Fitting a minibinder to a PD(D/E)XK endonuclease domain

The surface this binder covered ran from the face of a helix across the edge of a beta sheet to a tryptophan-bearing loop near the end of the chain. It belonged to a PD(D/E)XK endonuclease domain-containing protein, and the 73-residue minibinder met it with a short strand and two helices. Every structure and binding effect described here was predicted by computation rather than measured.

Target sequence: MIYHDRGAASELFAASQFAGRGYQVYFPAMTQSKSDFIAEVDGVLKKVQVKTGCRFNPKYPHLLQIRLGGCGRTRYSKGYFDLLVIVKGTRMWVIPTDVVDITQCSMSFATENVSGRKLKVDLTQYEWRTQWPRL

Starting binder: MKYRRVQVNPDIDPNGSPEENLLKNLASIIAAALGGASAEEVYKKLKKVPEESDFDPVDIIWKIIEKFRKKRR

Co-folded model of the target and the binder:
Amino acid sequence: MIYHDRGAASELFAASQFAGRGYQVYFPAMTQSKSDFIAEVDGVLKKVQVKTGCRFNPKYPHLLQIRLGGCGRTRYSKGYFDLLVIVKGTRMWVIPTDVVDITQCSMSFATENVSGRKLKVDLTQYEWRTQWPRL
Amino acid sequence: MKYRRVQVNPDIDPNGSPEENLLKNLASIIAAALGGASAEEVYKKLKKVPEESDFDPVDIIWKIIEKFRKKRR
């Protein structure tokens, strides 16, 4: 019930982490519901898309899933945005879209290294240390 | 689509701690996103919420968004 509005909070959390690293952030002038912002990273404007991670399978506590497109909405085209940011609790991953396929409907990824298992996507090297007072 | 620049600076208050500056920058971001609140007003609410809440930053930010959305109705 409240979860639909939490996407906006995830976007602002992500933007604050970019700002805390000294990157300028830019927000859409309209109050559109989508969670897009732009970050200026080392002089380059990056289009950022923020997704909230979901843990669907308790047998695999290290896997998060996000929905990208499909199921009644248009799939993203290649190059639609430059950074995929995933937020779950206090954790955040910043993933360049040249290393993932954003045109698919959903994506699963590992939040930890899990030895001896085939992982769908291992994005552990893209995790940012997040900052929050009293963490 | 047009974009607004949010003025952010990790050293926004040279006399402030890094923790205070993080909250001041977050307050600027939230105020810009909401469009009707001052960064100072948001900062004051941010300082009060973390004292007794759980440590989920998304929940804290959501509560502040809800407070300002109700005021603007």

Each variant was made from the parent, the best design up to that point. Binder residues are identified by position, while names such as F27 always belong to the target.

1. The first variant swapped R to K at position 5, V to I at position 58 and I to L at position 61. The arginine had hydrogen-bonded to target Q24, and the other two had rested on A9 and F13, with the isoleucine also reaching L12 and W132. Predicted binding was weaker. No reliable bound arrangement emerged, so contacts could not explain the loss.

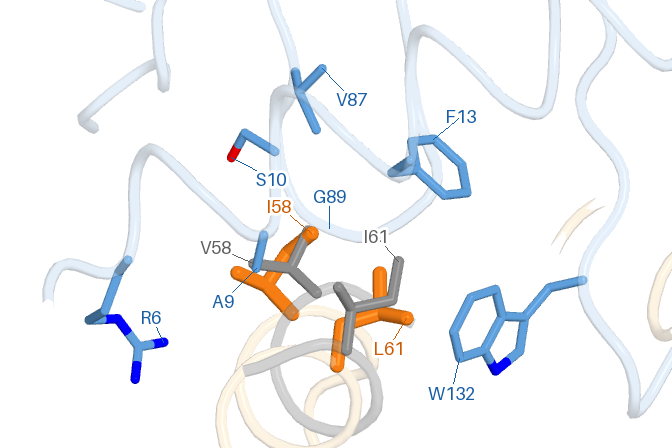
V to I at position 58 and I to L at position 61 near target A9, F13 and W132, with old side chains gray, new ones orange and target residues blue. Each close-up shows one of several predicted models, with close polar atoms joined by dashes; the discussion ignores those that don't recur across predictions.

2. This variant paired K to Y at position 2 with W to L at position 62. The lysine had made a backbone hydrogen bond with target A29, and the tryptophan had touched D5. Predicted binding grew stronger, and this became the parent. The backbone bond survived, while the leucine met D5, R6 and A9. A smaller side chain may have fitted better there, though neither swap was tested alone.

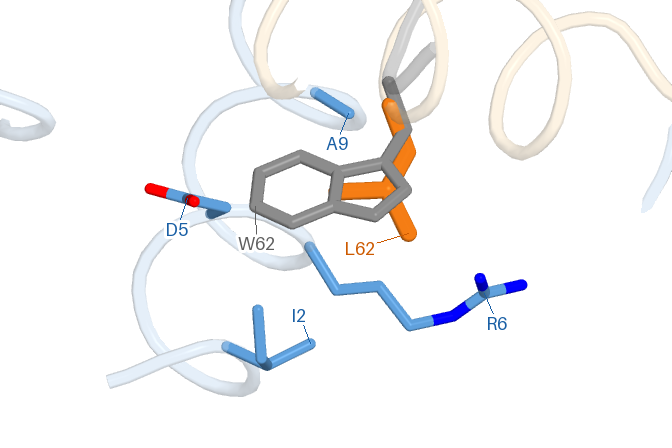
W to L at position 62, beside target D5, R6 and A9.

3. The binder's first helix took I to V at position 29 and A to V at position 33. The isoleucine had sat against target L12, A15, S16 and F27, and the alanine had grazed L12. Predicted binding was much weaker. Position 33 gained F27, but position 29 lost S16, suggesting that the shorter side chain left a gap.

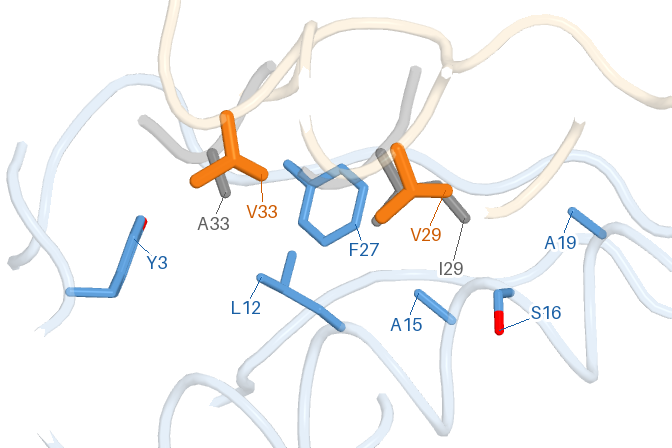
I to V at position 29 and A to V at position 33, with target L12, A15, S16 and F27.

4. Next came R to K at position 5, L to F at position 26 and E to R at position 66. The arginine had hydrogen-bonded to target Q24, the leucine had lain against S16 and W132, and the glutamate had no lasting partner. The result was weaker predicted binding. The phenylalanine kept the leucine's neighbours and the new arginine brushed D5, but the lysine lacked the Q24 hydrogen bond, one plausible cost.

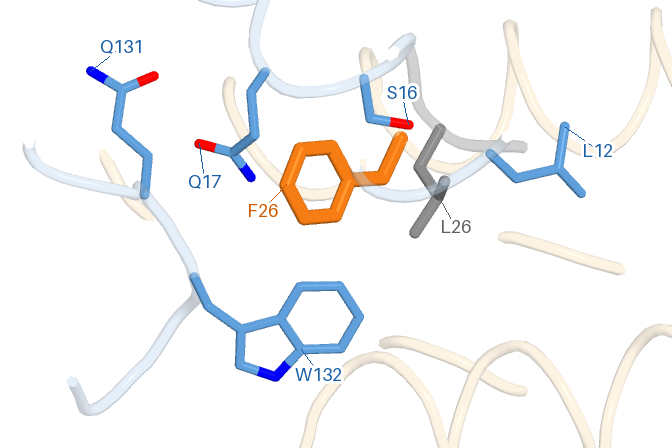
L to F at position 26, near target S16 and W132.

5. Y to F at position 3 came with I to T at position 30. The tyrosine had nestled among target Y26, F27, P28 and I38, while the isoleucine had just reached L12. Predicted binding became much weaker. The phenylalanine kept the same partners and the threonine settled on L12, so the contacts offered little explanation for so large a drop.

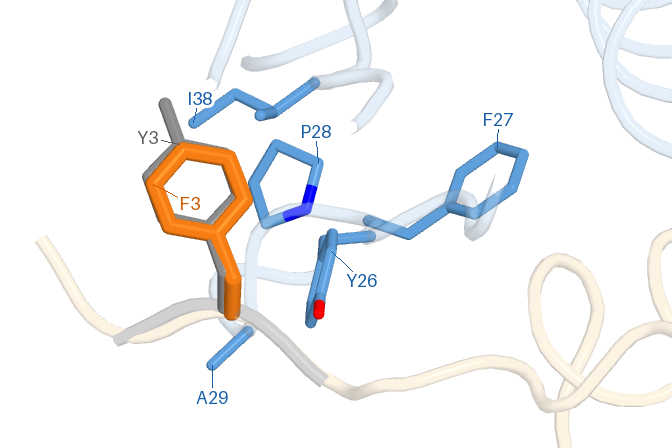
Y to F at position 3, among target Y26, F27, P28 and I38.

6. The swaps were R to F at position 4 and V to N at position 58. The arginine had paired its backbone with target F27 and touched A29, and the valine had met R6 and A9. Predicted binding was far weaker, and the binder could not be placed with confidence. With no dependable contacts to inspect, the cause stayed unclear.

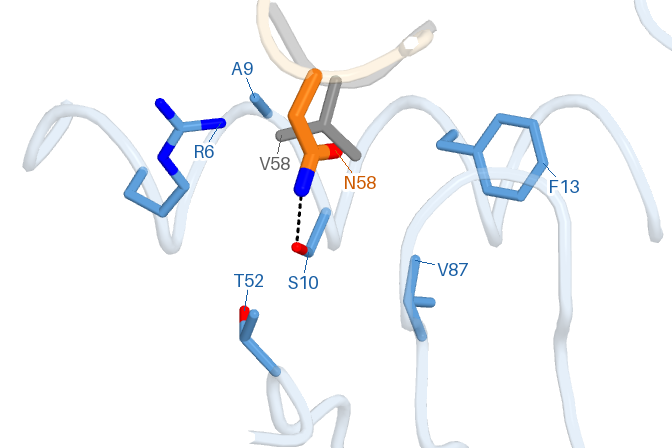
V to N at position 58, near target R6, A9, S10 and F13.

7. This variant combined V to H at position 6, L to F at position 22 and V to M at position 58. Position 6 had bonded to the backbone of target V25 and touched F27, position 22 had met Q131 and W132, and position 58 had met R6 and A9. Predicted binding came out weaker. The phenylalanine and methionine reached additional residues, but the histidine lost the backbone bond, which may have loosened the strand pairing.

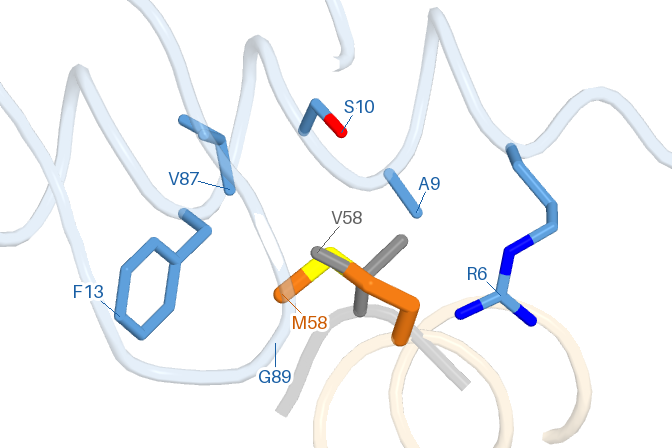
V to M at position 58, with target R6, A9, S10, F13 and V87.

8. Y to S at position 3 accompanied V to F at position 6. The tyrosine had contacted target Y26, F27, P28 and I38, and the valine had engaged V25 and F27. Weaker predicted binding followed. The serine found no stable partner, the binder shifted, and the backbone bonds to V25, F27 and A29 disappeared. Losing one ring or accommodating the other probably displaced the strand.

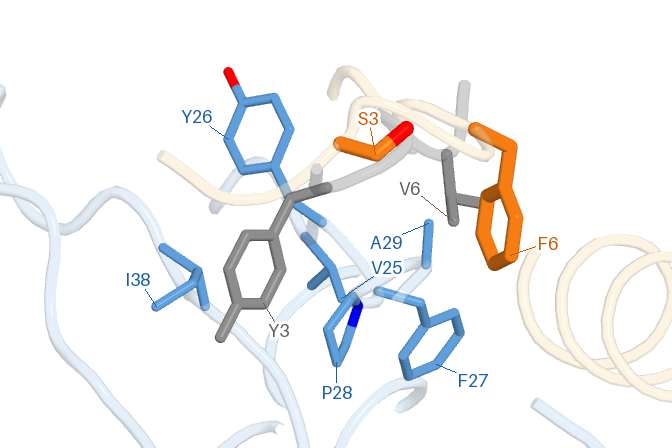
Y to S at position 3 and V to F at position 6, along target V25 to A29.

9. Here the swaps were V to I at position 6, L to N at position 22 and A to V at position 33. The valine had engaged target V25 and F27, the leucine had touched Q131 and W132, and the alanine had skimmed L12. Predicted binding was stronger, giving a new parent. The isoleucine added packing on V25 and a backbone hydrogen bond to Q24, the asparagine bonded to the side chain and backbone of S16, and the new valine met L12 and F27. Both fuller packing and the polar pairing could have helped.

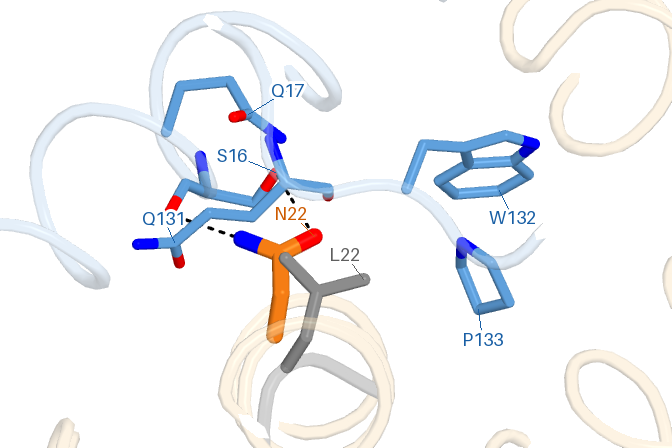
L to N at position 22, beside target S16, Q131 and W132.

10. The binder's third helix took P to V at position 57 and V to E at position 58. The proline had lain against target F13, G89, T90 and W132, and the valine against R6 and S10. Predicted binding turned much weaker. This was despite a backbone bond from position 57 to G89, and the glutamate's salt bridge with R6 and hydrogen bond to S10. Losing proline's rigidity or partly burying a charge may have outweighed those gains.

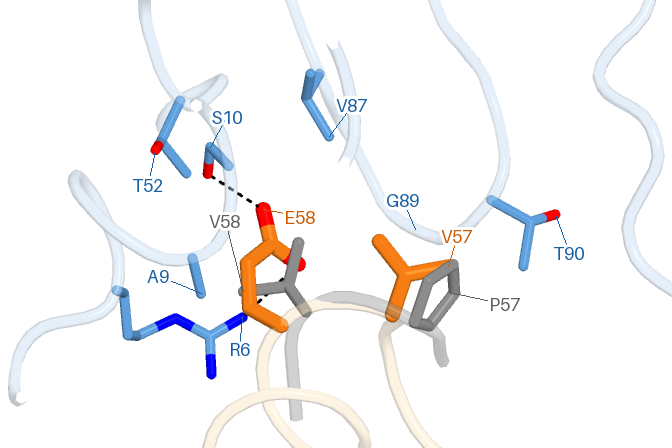
P to V at position 57 and V to E at position 58, with target R6, S10, G89 and T90.

11. V to P at position 8 was paired with R to Q at position 73. The valine had touched target A19, while the arginine had no regular contact. Predicted binding proved stronger, and both swaps were carried forward. The proline only grazed Q24 and the glutamine stayed free, so contacts did not explain the gain. Proline may have steadied the loop.

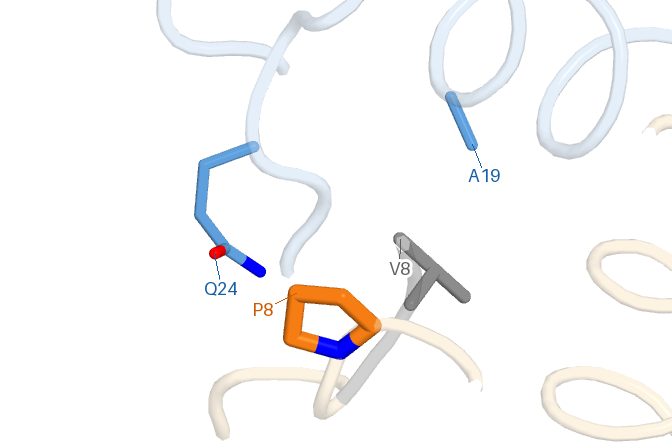
V to P at position 8, near target A19 and Q24.

12. This variant carried I to Y at position 12 and I to V at position 29. Position 12 had stood clear of the target, whereas position 29 had met A15, S16 and F27. Predicted binding was much weaker. The tyrosine found no partner, and the valine gained L12 but lost S16. The resemblance to variant 3 suggested that isoleucine's extra carbon mattered.

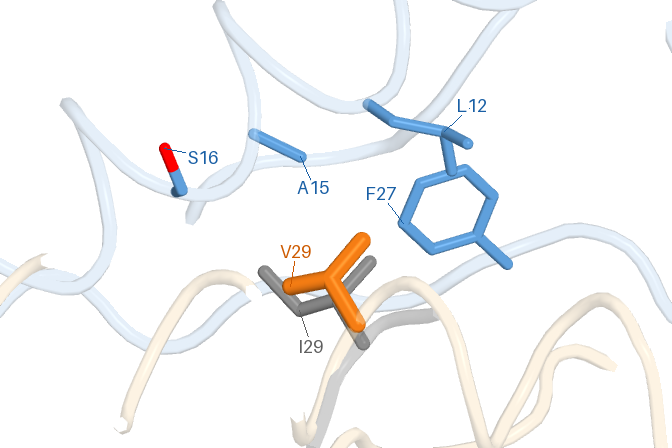
I to V at position 29, with target L12, A15, S16 and F27.

13. P to I at position 10 joined I to Y at position 12 and I to T at position 30. Only position 30 had touched the target, lightly, at L12. The variant showed weaker predicted binding. The threonine rested on L12 and the loop residues remained unengaged, while position 6 lost its packing on V25, hinting at an indirect effect.

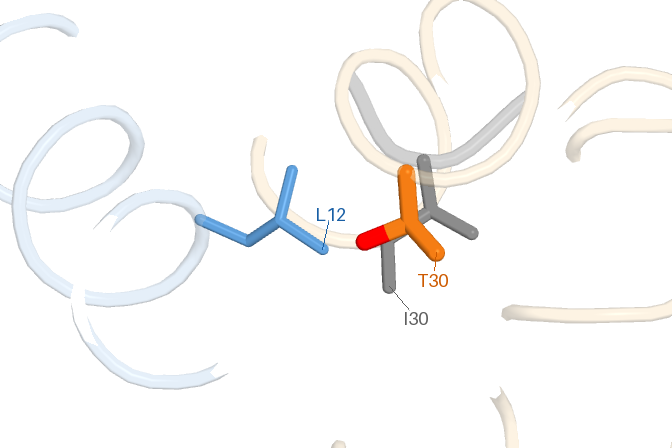
I to T at position 30, beside target L12.

14. Two neighbours changed: N to Q at position 21 and N to I at position 22. The first had no lasting contact, and the second had hydrogen-bonded to target S16 and touched Q131. Predicted binding was far weaker. The isoleucine leaned on W132, but its side chain could not hydrogen-bond to S16. That was a likely cost, although position 21 may have contributed.

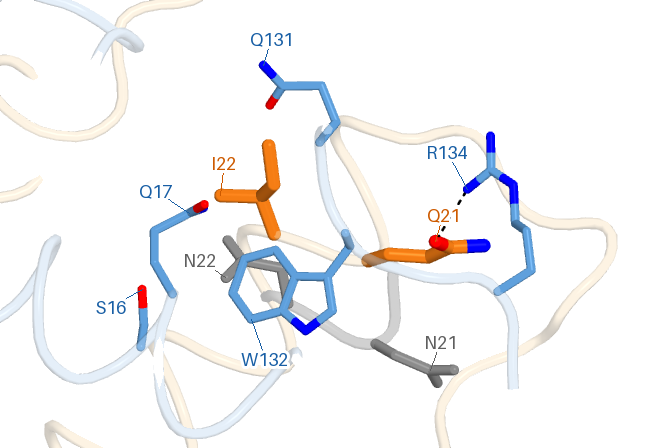
N to Q at position 21 and N to I at position 22, near target S16, Q131 and W132.

15. The swaps were Y to S at position 2, E to K at position 52 and I to L at position 65. The tyrosine had touched target A29 and bonded to its backbone, the glutamate had been free, and the isoleucine had brushed L12. Predicted binding was essentially unchanged, and the parent stayed. The serine kept the backbone bond, the lysine skimmed L135, and the leucine met target Y3 and L12. The ring at position 2 seemed dispensable, at least in this combination.

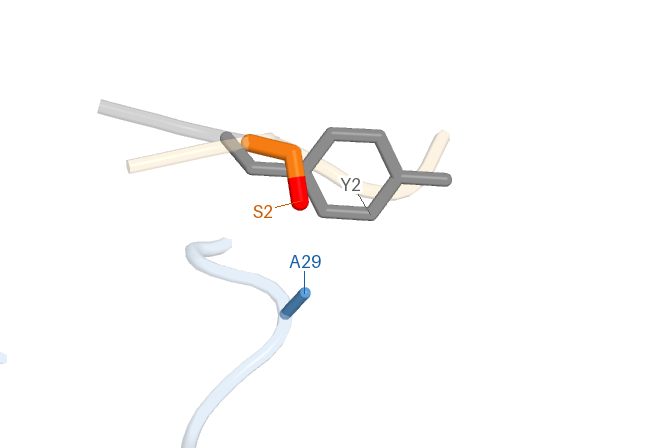
Y to S at position 2, beside target A29.

16. P to I at position 10 and I to Y at position 12 returned as a pair, replacing loop residues with no persistent target contact. Predicted binding was weaker. Neither newcomer engaged the target, and position 6 again lost its packing on V25, perhaps through a change in loop shape. Variant 13 therefore had not needed its threonine to fall behind.

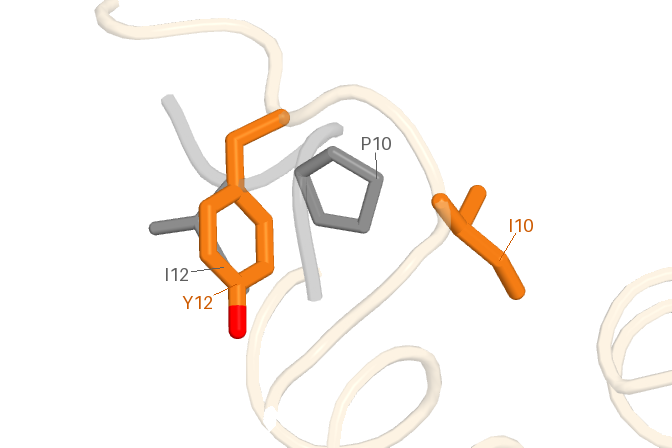
P to I at position 10 and I to Y at position 12, with no target residue close enough to draw.

17. N to Q at position 21 was combined with I to T at position 30. The asparagine had lacked a steady partner, and the isoleucine had grazed target L12. Predicted binding came out much weaker. The threonine lay on L12, and position 62 lost R6 and A9. A hydroxyl against leucine may have been unfavorable, but both swaps appeared only in losing variants and neither was isolated.

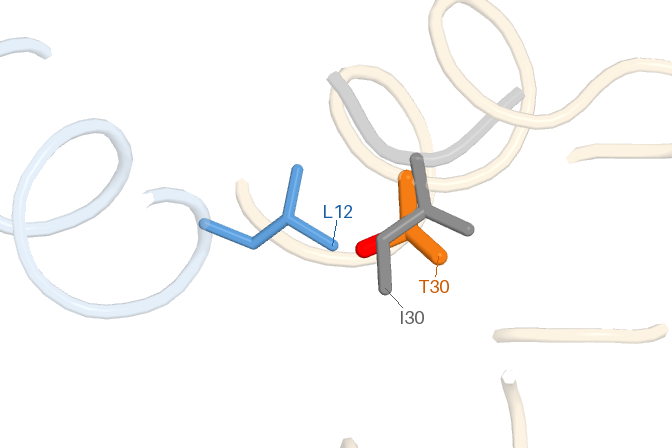
I to T at position 30, next to target L12.

The best design was variant 11, with much stronger predicted binding than the start and a confidently modelled interface. It carried the swaps from variants 2, 9 and 11.

Final binder: MYYRRIQPNPDIDPNGSPEENNLKNLASIIAAVLGGASAEEVYKKLKKVPEESDFDPVDIILKIIEKFRKKRQ

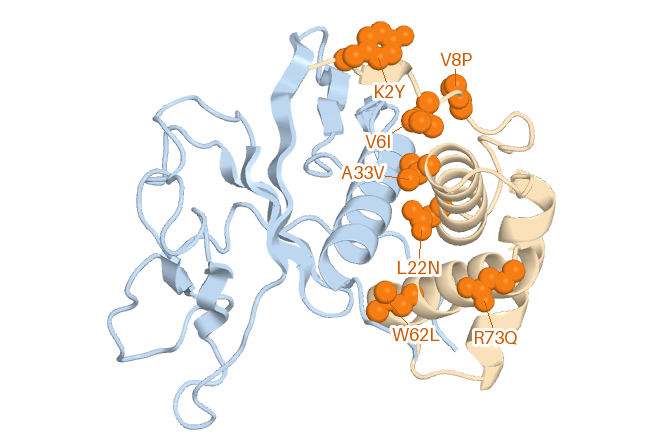
The final complex, with the target pale blue, the binder pale orange and side chains that differ from the start as orange spheres.

Along the target's sheet, the predictions favored backbone pairing from binder positions 2, 4 and 6 to A29, F27 and V25. They preferred tyrosine at position 3, arginine at position 5 for Q24, and a branched aliphatic residue at position 6. Against the target's helix, they favored asparagine at position 22 for S16, beside a hydrophobic patch of leucine at position 26, isoleucine at positions 29 and 30, and valine at position 33.

In the binder's third helix, the favored design had proline at position 57 against F13 and W132, aspartate at position 59 for a salt bridge with R6, and valine, isoleucine and leucine at positions 58, 61 and 62. Because swaps came in groups, these preferences were inferences. On that evidence, the predictions argued against disturbing the strand pairing, shortening position 29, giving up the S16 hydrogen bonds, or adding bulk at loop positions 10 and 12.